# Editing a minibinder against Arabidopsis HEME1

The target is chloroplastic uroporphyrinogen decarboxylase 1 (HEME1) from Arabidopsis thaliana.

Target sequence: SSSSSDPLLVKAAKGQAISRPPAWMMRQAGRYMAVYQKLAKKHPSFRERSENTDLIVEISLQPWQAFRPDGVIIFSDILTPLPAFGVPFDIEEVKGPVIQSPIRTEEDMKRLHPIDFEKLQFVGDSLKILRREVGEHAAVLGFVGAPWTIATYIVEGGTTRTYTVIKNMCHTAPDVLRALLSHLTKAITEYVVYQVEHGAHCIQIFDSWGGQLTPEMWERWSKPYIEEIIHAVKKRCPDTPIVFYINGNGGLLERMKGTGADVIGLDWTVDMADGRRRLGSEVSVQGNVDPAYLFSPLPALTEEIERVVKCAGPKGHILNLGHGVLVGTPEEAVAHFFETARNLDYQTLFQNHVPAEKAEPELVV

Starting binder: SDLTQRLEELFQRFIQLVEEIYRLMEEGVSPEEIQRLLDEIRKLFEELENIAFQLGDPDEAEDILQLFMYIMLLLQVLQSQL

Predicted structure:
């Protein structure tokens, strides 16, 4: 149930017939761009860059102006909503984002409150502007972190590789952890709806650390909360596609499909033909060019893009990397990626398979 | 800064290593070459981790984390071939 005025990306997410795949890149705005580096030098505070409406809009539009992607994602951070429901964080000079008061006990949970959108006006304002500026030509994308991923930051107090505290908590205080994940589920649901109401055409859920769980642990501690978010959002925002992505998701694809997401984002380690077969035709896919190909000669990049698109098939594919853009990526390669995508034509790519009888004659003019 | 220059140097090593890995994967990788690649990747991983915990700018830290996640997956792919 999309209209002819929907962005190409929305049509692809819904599995509708289209002439080429829409394309965008995870982390398409960022330090790999000279224009971003110049802006960041003038505005060295990340908090300002991520919480000032004018800067958010300028940064979000930099890839649009340079490359004309089919999706424009708001410049934001998965930690951005934390202060709005009772988890302030600081940006320390040496350590970066630090949560000074982690939540690890039932007493700590008392600091949580329902999400307060007065503290997030810059997100809503930015989305409205992006929708006005590009919404006739590209999908505006909002995003959130999944409850497990957000909980790792809140419990650990910052970025960590080991996850020792939250992993221990799974065994030592499971009821507290379930309560935290349930609170986050409610807050994130409202935040998704907020982004949709303020202009997002499509929402991506990132479970960035979900791939660090065994499949059984992921089914216990992440999947049910993502399912609840998706179910609630689809009831309130039935026209809005949801993309679901996990870093390191090769062993989780069928389980991810079970969340009810409209689009499953494949990481670069998954063979697209295999991922397509495992997921079937009822769900769309996003991805999954290996970001390392952006460092390859341009003809090799073209060949890989075409290979991925052929493997994904002519319906239900959003072309993307299978990862976020890596620092140091040449801008020329990113431009080439988007130009290649714009010039693809499904009819040309798939026309070589003629049935055993003869091909139908074309209409003669 | 010293961290910015060091990050750029590690990034160049990363690009070179990725190119070598793809070349060797096309040719069939010997156990000795896989082990050498794992050792080199492990060293890069440790150095990126140390830098990531020293960065105050979340933007720079997120770029390092993207590279960190990519390298973790690459290690898993290489280890699966042993």

Every structure and binding outcome here is computed, not measured.

## G56H and V77M

We begin with G56H and V77M in the binder, and predicted binding is reduced. Glycine 56, in a loop, makes a backbone-to-backbone hydrogen bond with target E93. Histidine still bonds to that backbone and also touches target V94. On helix 3, methionine reaches target W268 as well as T269. Contacts lost at binder P58, E62 and D63 may outweigh these gains. The starting design remains the current lead.

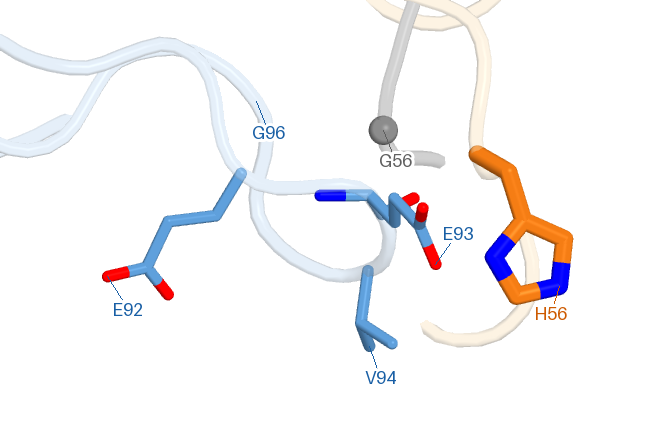
G56H near target E92, E93, V94 and G96, with the old residue gray, the new orange and the target's residues blue. Throughout, dashed lines are the polar contacts of just the one model drawn; some don't hold up in repeat predictions, and the text doesn't count them.

## E62Q and V77R

With E62Q and V77R, predicted binding is essentially unchanged. Neutral glutamine on helix 3 gives up a salt bridge to target R27, while arginine lies against target W268 and hydrogen-bonds to the T269 backbone. Loss and gain may cancel, and neither edit is kept.

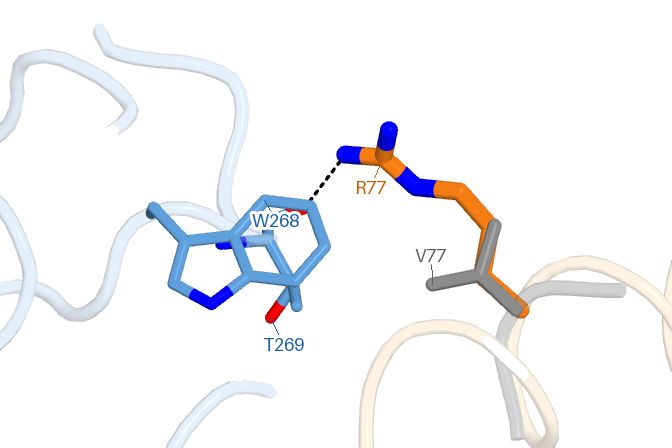
V77R beside target W268 and T269.

## F53T and V77K

The variant with F53T and V77K is predicted to bind slightly better. On helix 2, phenylalanine only grazes target V94, and threonine makes no consistent contact. At position 77, the longer lysine meets target W268 instead of T269, plausibly a good surface for its hydrocarbon stem. We cannot divide the credit, and both edits enter the current lead.

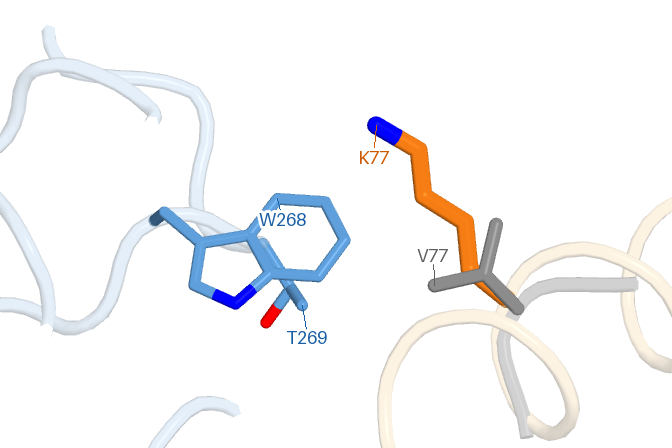
V77K beside target W268 and T269.

## D59E

D59E alone leaves predicted affinity about level. Either acid, early in helix 3, touches target R31 and F46, hydrogen-bonds to Y36 and pairs with R49. The site apparently accepts both lengths. The current lead keeps aspartate.

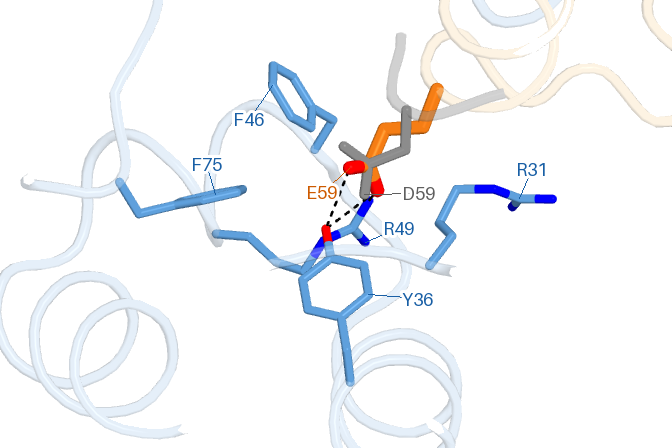
D59E among target R31, Y36, F46, R49 and F75.

## I15S and M69V

Together, I15S and M69V are computed to be roughly neutral. Neither isoleucine nor serine at position 15, on helix 1, engages the target steadily. On helix 3, valine keeps methionine's contacts with target W209 and N247 and trades S208 for H323 as the binder shifts. A smaller hydrophobic residue seems tolerated, but neither edit goes forward.

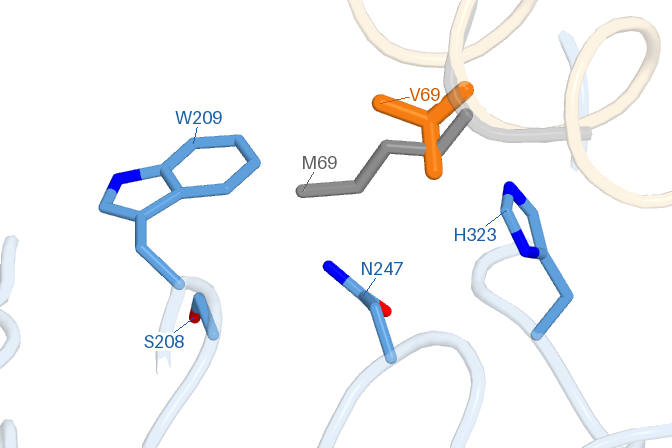
M69V with target S208, W209, N247 and H323.

## I15F and K77H

For I15F with K77H, predicted affinity is probably lower. Phenylalanine reaches a hydrophobic patch of target A292, F295 and L326 that isoleucine misses, but histidine loses lysine's contact with target W268. That loss might mask a useful aromatic contact, though this variant cannot tell us. The current lead stands.

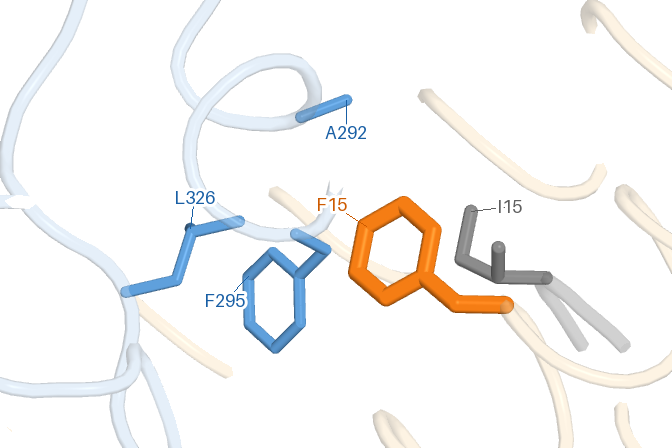
I15F with target A292, F295 and L326, the old binder superimposed on the new pose.

## I15W and E60L

Predicted binding is improved by I15W with E60L. Tryptophan spans the gap to target F295 and L326, plausibly burying nonpolar surface. On helix 3, leucine 60 gives up glutamate's salt bridge and only brushes target R31, but binder D57 now pairs with that arginine, which may compensate. Binder L67 also gains contact with target L326 and V327. Both edits join the current lead.

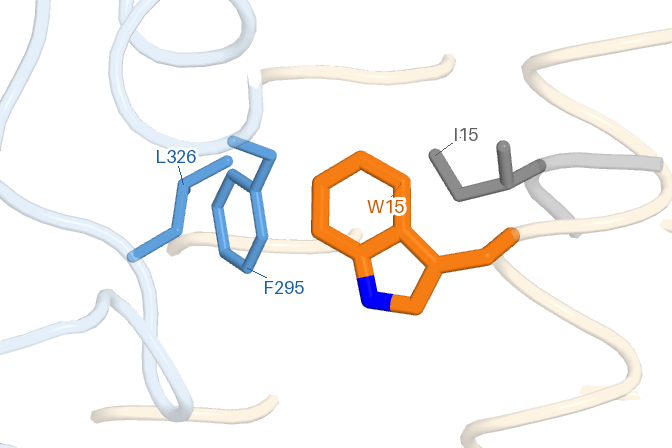
I15W with target F295 and L326, the old binder overlaid on the new pose.

## L60E and Q66K

Combine L60E with Q66K, and the design is predicted to bind far worse. Glutamine 66, on helix 3, rests against target R27. Lysine instead lies among target W268, H323 and L326, while glutamate 60 meets V327 rather than R31, and the binder docks differently. Repulsion between lysine and target R27 could contribute. Both edits are dropped.

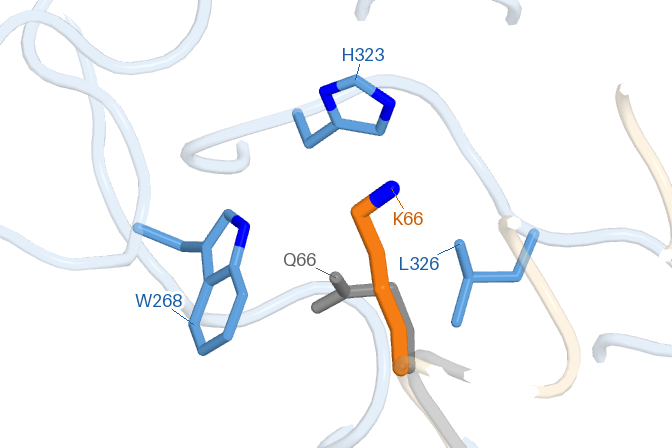
Q66K with target W268, H323 and L326, the old binder overlaid on the new pose.

## L60E and L73W

L60E with L73W is computed to be strongly unfavorable. Leucine 73, on helix 3, fits against target G248 and W268, whereas tryptophan finds no lasting contact. The binder shifts, its W15 leaves target F295, and glutamate 60 again meets target V327. The ring may be too bulky for this spot, although its effect is not isolated. The current lead holds.

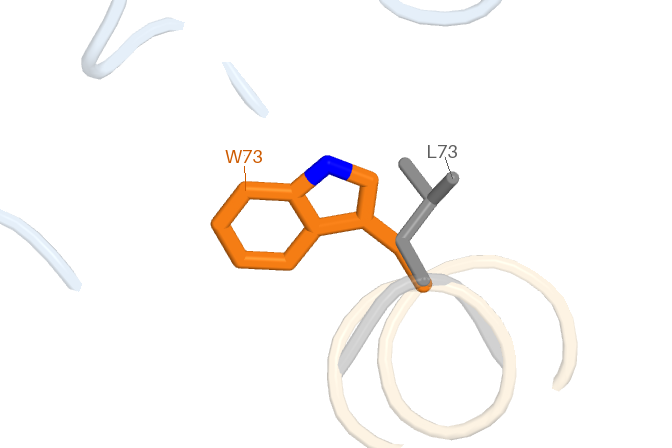
L73W, the old binder overlaid on the new pose, with no target residue near enough to draw.

## R42E and D59E

With R42E and D59E, predicted affinity is higher. On helix 2, arginine 42 has no regular partner, while glutamate forms a salt bridge with target R161. Glutamate 59 preserves aspartate's contacts. Since D59E alone is neutral in an earlier background, the charge reversal seems the likelier contributor. The current lead takes both edits.

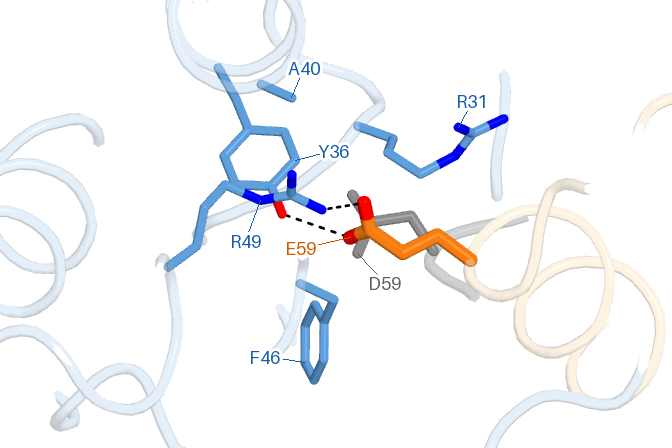
D59E among target R31, Y36, A40, F46 and R49.

## F68W and L74I

F68W and L74I make little difference to predicted binding. Both are conservative edits on helix 3: either aromatic ring at 68 lies against target R161, and either branched chain at 74 touches target W268. Similar chemistry may explain the tie, and neither is retained.

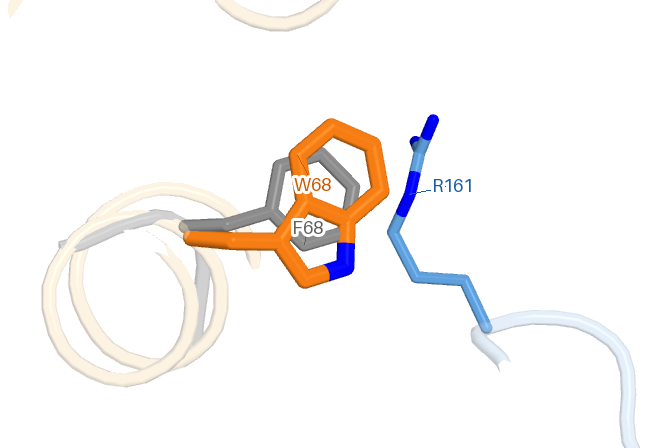
F68W beside target R161.

## L60G and Q66L

Predicted binding is reduced with L60G and Q66L. Leucine 66 keeps the contact with target R27 and the backbone hydrogen bond to H323, while position 60 still only skims target R31. These contacts do not explain the drop. Glycine may loosen the helix, or leucine may suit its polar neighbors poorly. We stay with the current lead.

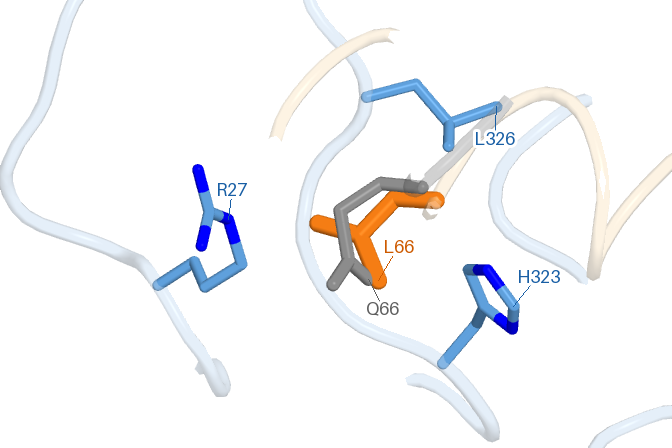
Q66L with target R27, H323 and L326.

## W15E and E42R

The variant with W15E and E42R is predicted to bind about as well as the current lead. Tryptophan's contacts with target A292, F295 and L326 give way to glancing ones with F295 and P330, and position 42 loses its salt bridge to target R161. The binder adopts a different pose, which may offset these losses, so we cannot call either original residue essential. Neither edit is adopted.

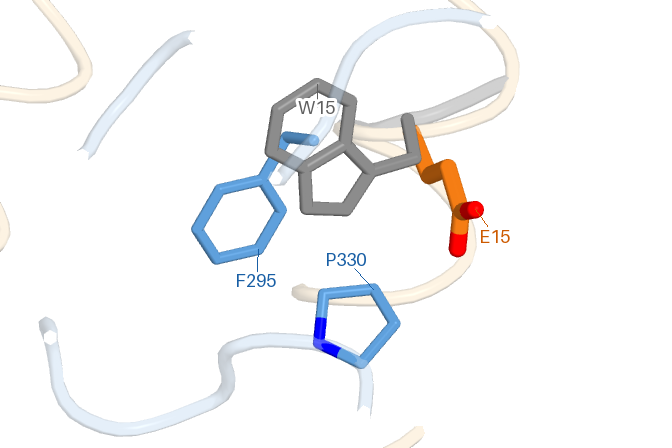
W15E with target F295 and P330, the old binder overlaid on the new pose.

## P58R

P58R leaves predicted binding practically unchanged. Proline, at the start of helix 3, touches target I91 and E93. Arginine adds contact with target F46, a salt bridge to D77 and a backbone hydrogen bond with E93. Meanwhile, binder E42 and D57 lose their salt bridges, perhaps cancelling the gain. Proline stays.

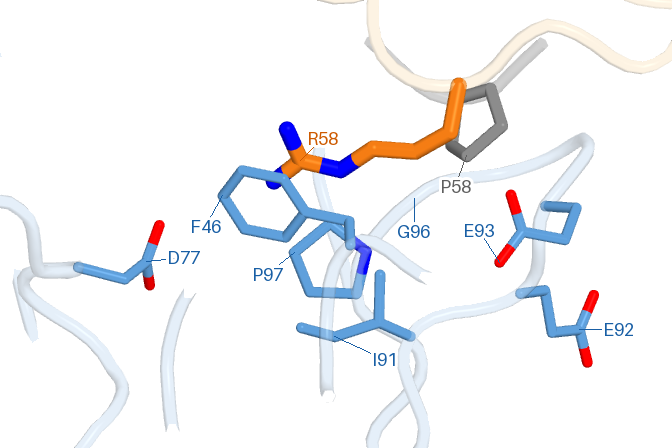
P58R among target F46, D77, I91, E92, E93, G96 and P97.

## I15W, R42E, F53T, D59E, E60L and V77K together

The best design overall carries these edits. It is predicted to bind far better than the start, with a confidently modelled interface.

Final binder: SDLTQRLEELFQRFWQLVEEIYRLMEEGVSPEEIQRLLDEIEKLFEELENIATQLGDPELAEDILQLFMYIMLLLQKLQSQL

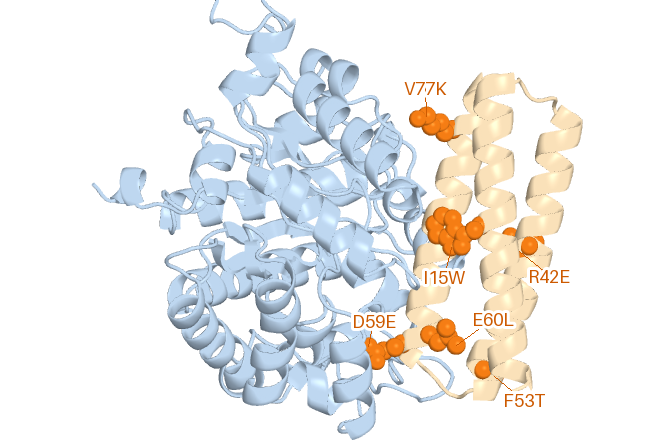
The final complex, with the target pale blue, the binder pale orange and side chains that differ from the start as orange spheres.

So what does this target want? The predictions favor an interface carried by binder helix 3. One end is acidic: aspartate or glutamate at 59 pairs with target R49, and binder D63 with target R27 and R31. Beyond glutamine 66, it turns largely hydrophobic, with binder M69, Y70, L73 and L74 covering the surface around target W209 and W268. Binder Y70 also hydrogen-bonds to target D290, though positions 63 and 70 are never varied.

Around this core, the predictions favor tryptophan at 15 facing target F295 and L326, glutamate at 42 facing target R161, leucine at 60 and, more tentatively, lysine at 77 near target T269. Each arrives with a partner edit, and another pose does about as well without the first two.

They disfavor tryptophan at 73 and lysine or leucine at 66, each seen only alongside replacement of leucine 60, as well as G56H with V77M. Added contacts alone do not ensure higher predicted affinity, so weigh each against what the rest of the interface gives up.